Variants of a minibinder against the transcriptional regulator AcuR

The binder covers a helical surface of the bacterial transcriptional regulator AcuR, where many acidic side chains lie among leucines, an alanine and a few aromatic and basic residues. The binder is itself helical and 63 residues long. Nothing here comes from a binding measurement: every structure and outcome is a prediction.

Target sequence: MSRLNSKKEHILWSGLELMKRQGYNGTSVKDIVDAAGVPKGSFYNYFQSKESFAVEALEAVAREDYLASRELLSVTGKTPLQRLQYFFEQNVLHACECEFQIGCFLGNLGQEMSDSNEAIRQKVKQVLKRNTQLFAEILDEAKEAGEIRQTTQTEIVAEFIMNAWEGTLLRMKASRSREPLDAFLIMLPQIAR

Starting binder: MSLEEALELLKPLERAYFKAGVRYAEEFGPEPIEEGVEEFFKHPKKLYEASKNFLRKMIAKSQ

Backbone model:
């Protein structure tokens, strides 16, 4: 595997990993450059501010997660609803492997910053909407296949699933347990009707 | 190790990130992925992080 050839990307991913654990307000530019092993001036060669850094980090994470989510939702041998269930089952298993920590970077930063930083709020809004549309697409496939009712408003159901998942991750972190995750998995087929 | 053999070693979420990287490289990248596959499996205890790094590198090479 080739080394990362971009100093900017090294700073981005090093600082992003730190920001996942400490949050936006808990992470300084100095922390980011120290984690990346670069001088402070290097940060400002690539990022106008910590705000610009966070916006780029949100997009970078969202892009990777979106591309991987599409692959997982496209597995063969399963119906559209089975693929949606499978997707969340794999994310629950991953949360267990992570000992119920961190959760969703997008949701975490959204909760921390949406009242106080307009640029971050807009980026989180954009990314969560994009992810919600991915769920709406698979629910549309389920409707076309006759798996759910023809009257189901798939965009509204997708929005609820996204909201419930983010709330599930919040409860998971507070409880340090899979109980909220299991409740989500049990309710998912009842919601996608 | 072949791509097919590599895919069989991965958990489904790890496989999703890895396949996303392969698809991205095939559509947008000029280089063969075989070297990336070999490096990917040098650190099997960190397969989740390795699969994300693989996708990340394929995206970076295409830009």

Each step makes a mutation in the parent, meaning the best binder up to that point.

1. We begin with p.Ala20Asn in the binder's second helix, where the alanine rests against target Leu67. Predicted affinity falls sharply, and the starting design remains the parent. The variant cannot be placed reliably on the target. Probably this spot has little room for anything beyond a methyl group, and a leucine offers an amide no hydrogen-bonding partner.

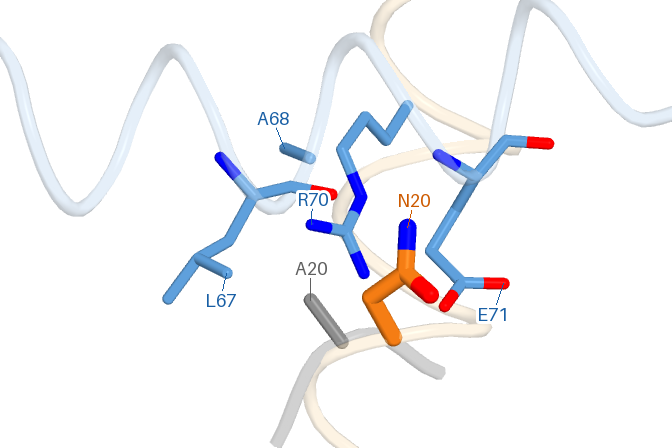
The p.Ala20Asn variant laid onto the parent's pose, with the old side chain in gray, the new one in orange and target Leu67, Ala68, Arg70 and Glu71 in blue. Throughout, dashed lines are the polar contacts of just the one model drawn; the description keeps to bonds found in a majority of the models.

2. The mutation p.Tyr17Arg replaces a ring that lies against target Glu64 and Ala68 and hydrogen-bonds to Asp65. By the model, this variant is far less likely to bind, so the tyrosine stays. No convincing binding mode emerges, which suggests that a positive charge cannot stand in for the ring and its hydroxyl, even beside acidic residues.

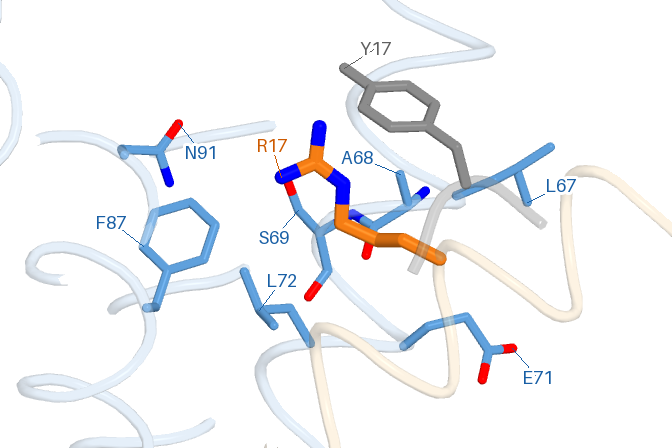
The p.Tyr17Arg variant superposed on the parent's pose, with target residues including Leu67, Ala68, Glu71 and Leu72.

3. With p.Lys46Asn we move to a binder loop, where the lysine makes no lasting contact with the target. The variant outperforms the parent in silico and takes its place. The asparagine has no steady partner on AcuR either, so the contacts do not explain the gain.

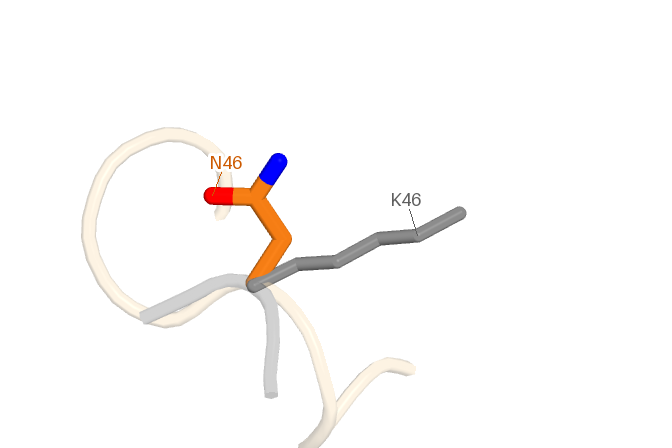
The site of p.Lys46Asn, with no target residue near enough to draw.

4. In the binder's third helix, p.Phe40Val shrinks a side chain that has no consistent contact with AcuR. The mutation is computed to be favorable and is carried forward with Asn46. Valine does not engage the target either; an effect on the binder's own packing is possible, but that is conjecture.

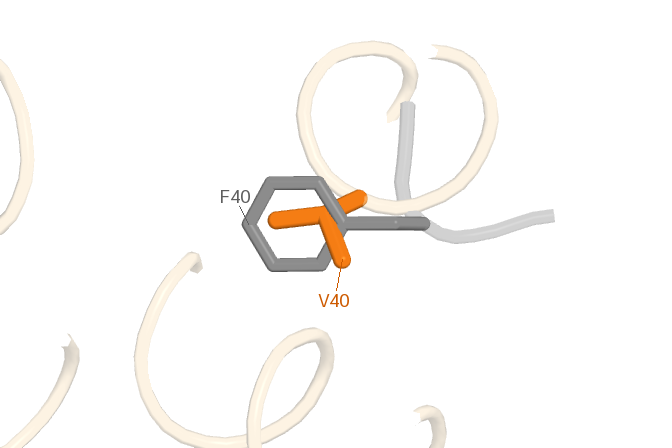
The site of p.Phe40Val, with no target residue within drawing range.

5. Next is p.Arg56Tyr in the binder's fourth helix, where the arginine leans on target Trp13 and forms a salt bridge with Glu64. It is predicted to weaken binding greatly and is dropped. The complex no longer has a well-defined arrangement. A tyrosine could in principle pack against tryptophan, but it cannot supply the charge pair, which is the likely loss.

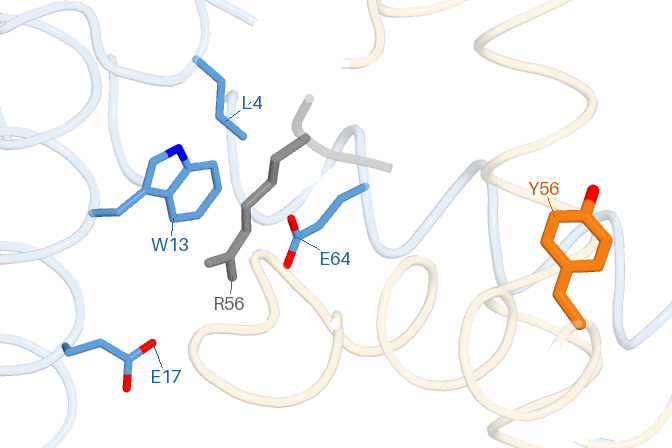
The p.Arg56Tyr variant laid onto the parent's pose, beside target Leu4, Trp13, Glu17 and Glu64.

6. The mutation p.Leu55Asn changes a binder leucine that sits against target Glu64 and Leu67. The variant underperforms badly in silico, and the parent stands. Its position on the target is uncertain. Since asparagine is shorter and polar, it probably removes nonpolar packing while adding a group that is costly to bury.

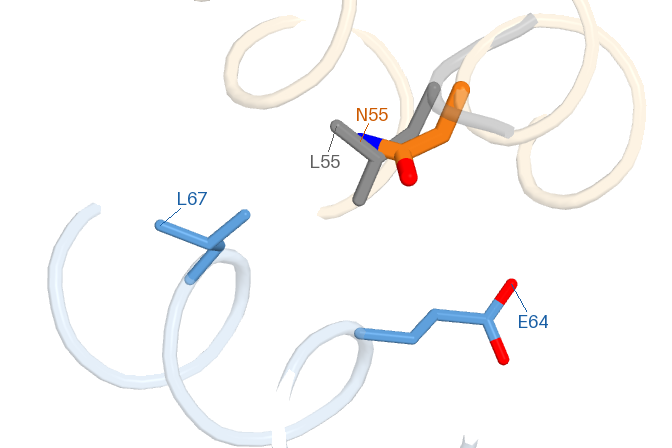
A close view of p.Leu55Asn with target Glu64 and Leu67.

7. Returning to the arginine that touches target Trp13 and pairs with Glu64, this step makes p.Arg56Val. Predicted affinity falls steeply, so Arg56 is retained. No dependable complex is found. A small aliphatic residue has now fared much like a large aromatic one, pointing to a need for arginine's reach and charge.

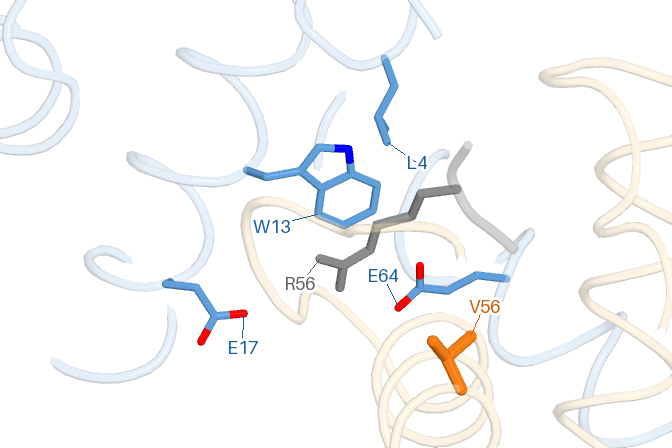
The p.Arg56Val variant superposed on the parent's pose, with target Leu4, Trp13, Glu17 and Glu64.

8. In the binder's second helix, p.Tyr24Leu replaces a ring that contacts target Leu67. Predicted affinity rises markedly, and this variant becomes the parent. The leucine only grazes Leu67, but the fourth helix rearranges its contacts: binder Lys52 now meets target Glu64, and binder Ile59 gains target Leu67 as binder Leu55 loses it. Removing the bulky ring may let that helix settle more comfortably on the surface.

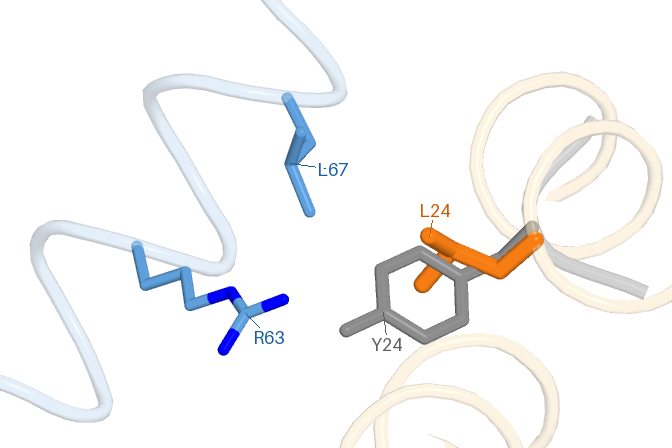
A close view of p.Tyr24Leu with target Arg63 and Leu67.

9. The mutation p.Tyr17Gln revisits the tyrosine that covers target Glu64 and Ala68 and hydrogen-bonds to Asp65. It is computed to be strongly unfavorable and is not kept. Glutamine scarcely reaches Glu64 and Ala68, the hydrogen bond is gone, and binder Ala16 comes off target Ala68. Elsewhere, binder Ile59 gains target Glu64, while binder Arg56 pairs with target Glu17 but approaches the like charge of Lys20. These shifts apparently do not make up for the ring and its hydroxyl.

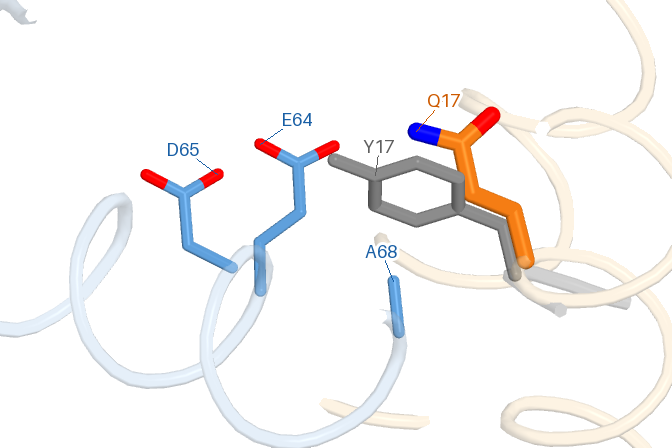
The mutation p.Tyr17Gln beside target Glu64, Asp65 and Ala68.

10. At the same tyrosine, with its contacts to target Glu64, Asp65 and Ala68, comes p.Tyr17Leu. The variant is less likely to bind, by the model, and Tyr17 remains. Leucine holds on to Ala68 alone; binder Ala16 again loses that residue, and binder Arg56 nears target Lys20. The penalty is smaller than with arginine or glutamine, so nonpolar packing seems to recover part of what tyrosine provides.

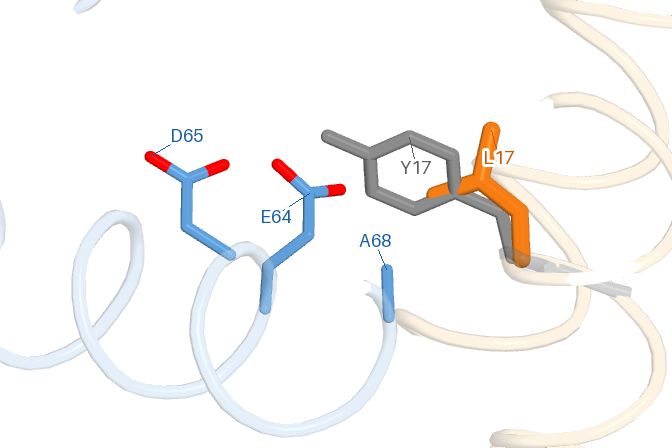
The mutation p.Tyr17Leu beside target Glu64, Asp65 and Ala68.

11. With p.Lys52Tyr, the binder exchanges a lysine that lies against target Glu64 and close to the positive charge of target Lys20. This is predicted to weaken binding severely, leaving the parent unchanged. The variant finds no clear seat on AcuR. A flexible, positive side chain next to Glu64 may be worth more than any relief from repulsion, or the ring may simply not fit.

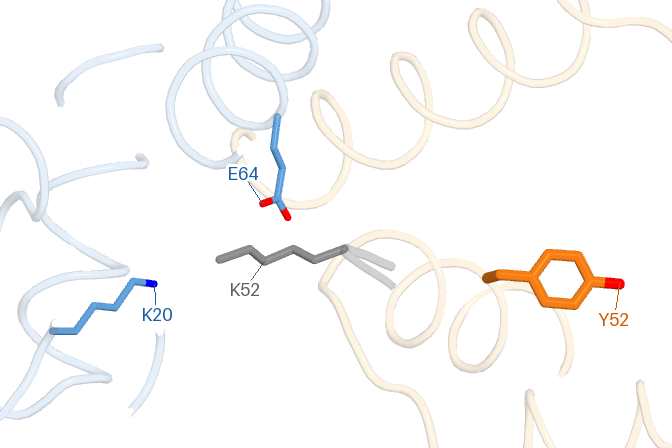
The p.Lys52Tyr variant laid onto the parent's pose, with target Lys20 and Glu64.

12. At the binder's C-terminus, p.Gln63Met alters a glutamine that just brushes target Arg63. Predicted affinity is essentially unchanged, and the mutation is not adopted. Methionine makes the same glancing contact, as might be expected of a loosely engaged chain end.

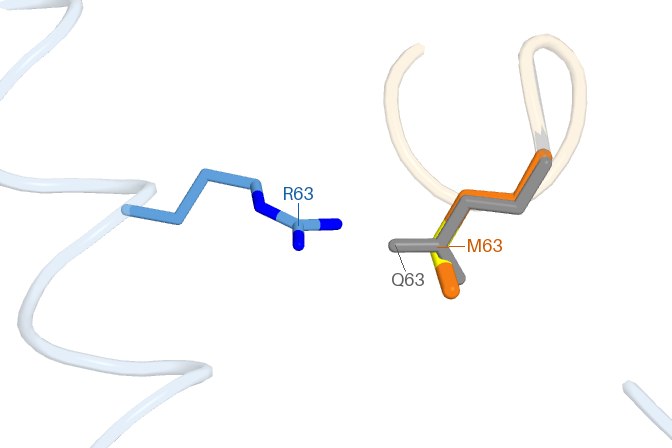
A close view of p.Gln63Met with target Arg63.

13. The mutation p.Ala20Ile puts a branched hydrophobic residue in place of the alanine on target Leu67. In silico it underperforms by a wide margin, so alanine stays. Isoleucine touches both Leu67 and Glu71, and binder Ala16 also gains Glu71. However, binder Tyr48 loses its hydrogen bond to target His94, and binder Leu55 and Ile59 lose target Glu64 and Arg63, respectively. The extra bulk probably props other parts of the binder away, a size limit that would also fit the asparagine result.

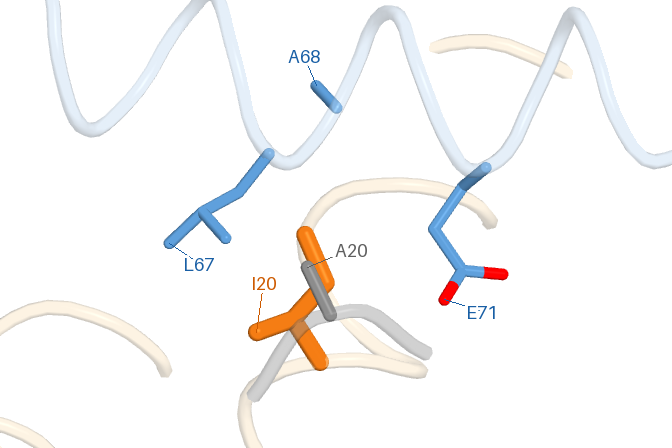
The mutation p.Ala20Ile with target Leu67, Ala68 and Glu71.

14. In the binder's first helix, p.Leu9Lys replaces a leucine with no persistent target contact. The mutation is computed to be about neutral, and the parent is kept. Lysine finds no steady partner either, so the added charge seems to do little from here.

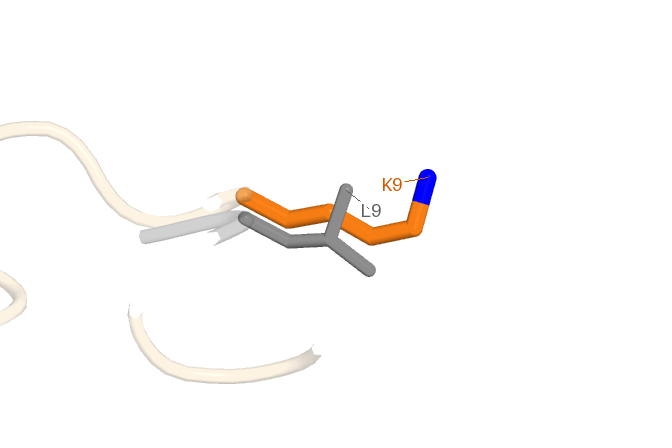
The site of p.Leu9Lys, with no target residue close enough to show.

15. Near the end of the binder's fourth helix, p.Ala60Thr changes an alanine that only skims target Glu9. The variant is about as likely to bind as the parent, by the model, and is not carried forward. Threonine settles against target Asn5 and Glu9. Binder Arg56 gains a salt bridge to target Glu17 but draws near Lys20, and binder Lys52 leaves target Glu64. The gains and losses plausibly cancel.

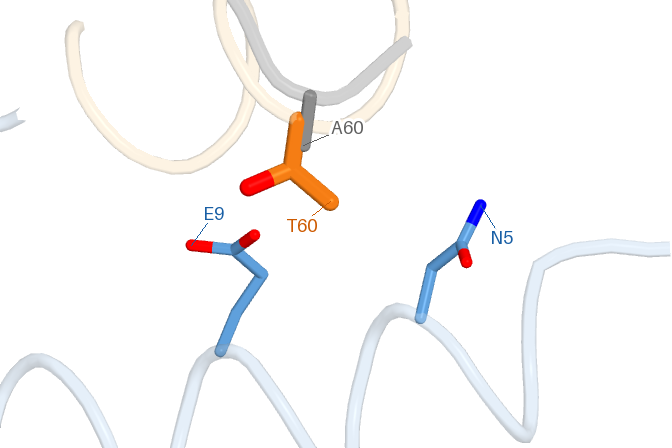
A close view of p.Ala60Thr with target Asn5 and Glu9.

16. This step repeats p.Arg56Tyr on the parent carrying Leu24, where the arginine lies against target Trp13 and Glu64 and forms a salt bridge with the latter. Predicted affinity again falls a long way, and the arginine is kept. Once more there is no trustworthy pose, suggesting that the need for a long, positive side chain survives the change at binder position 24.

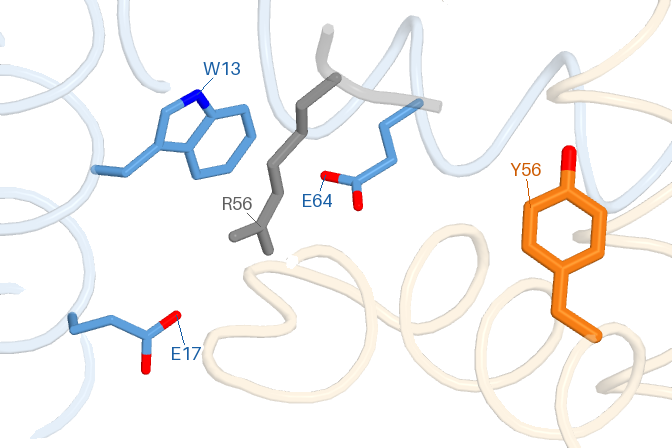
The p.Arg56Tyr variant superposed on the parent's pose, with target Trp13, Glu17 and Glu64.

17. In the binder's second helix, p.Arg23Tyr replaces an arginine that forms a salt bridge with target Glu71. The mutation is computed to be highly unfavorable, and the parent stands. How the variant would sit is unresolved. Loss of the charge pair is the simplest reading, although a poor fit of the ring could contribute.

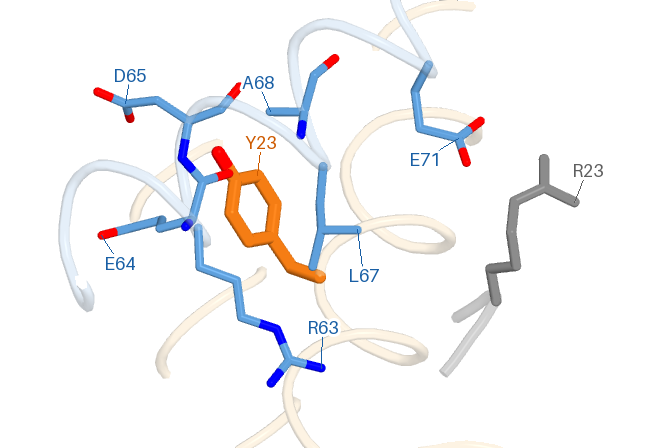
The p.Arg23Tyr variant laid onto the parent's pose, with target residues including Glu64, Leu67, Ala68 and Glu71.

The best design of the series is the parent from step 8, p.Tyr24Leu/p.Phe40Val/p.Lys46Asn. It far outperforms the starting binder in silico, and its interface is predicted with confidence.

Final binder: MSLEEALELLKPLERAYFKAGVRLAEEFGPEPIEEGVEEVFKHPKNLYEASKNFLRKMIAKSQ

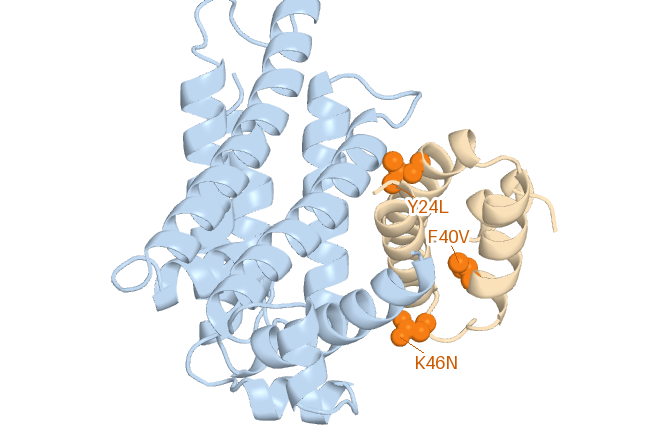
The whole final complex, with the target in pale blue, the binder in pale orange and the side chains that differ from the start as orange spheres.

On this face of AcuR, the predictions favor an interface carried mainly by the binder's second and fourth helices. They favor long, positive side chains facing the glutamates: binder Arg23 at target Glu71, and binder Lys52 and Arg56 at target Glu64, with Arg56 also against target Trp13. Around target Glu64 to Ala68, they prefer the ring and hydroxyl of binder Tyr17, the small Ala20 and the nonpolar Leu55, with leucine ahead of tyrosine at position 24. Binder Val40 and Asn46 are also preferred, though neither steadily touches the target.

The modelled interface also includes binder Lys11, Pro12, Leu13 and Tyr48 along the target stretch from Tyr86 to Glu97, and binder Ala16, Lys19 and Ile59 along the stretch from Arg63 to Leu72, but their preferences are untested. The predictions argue against enlarging binder Ala20, making Leu55 polar, giving up the Tyr17 ring, or trading Arg23, Lys52 or Arg56 for uncharged side chains such as tyrosine.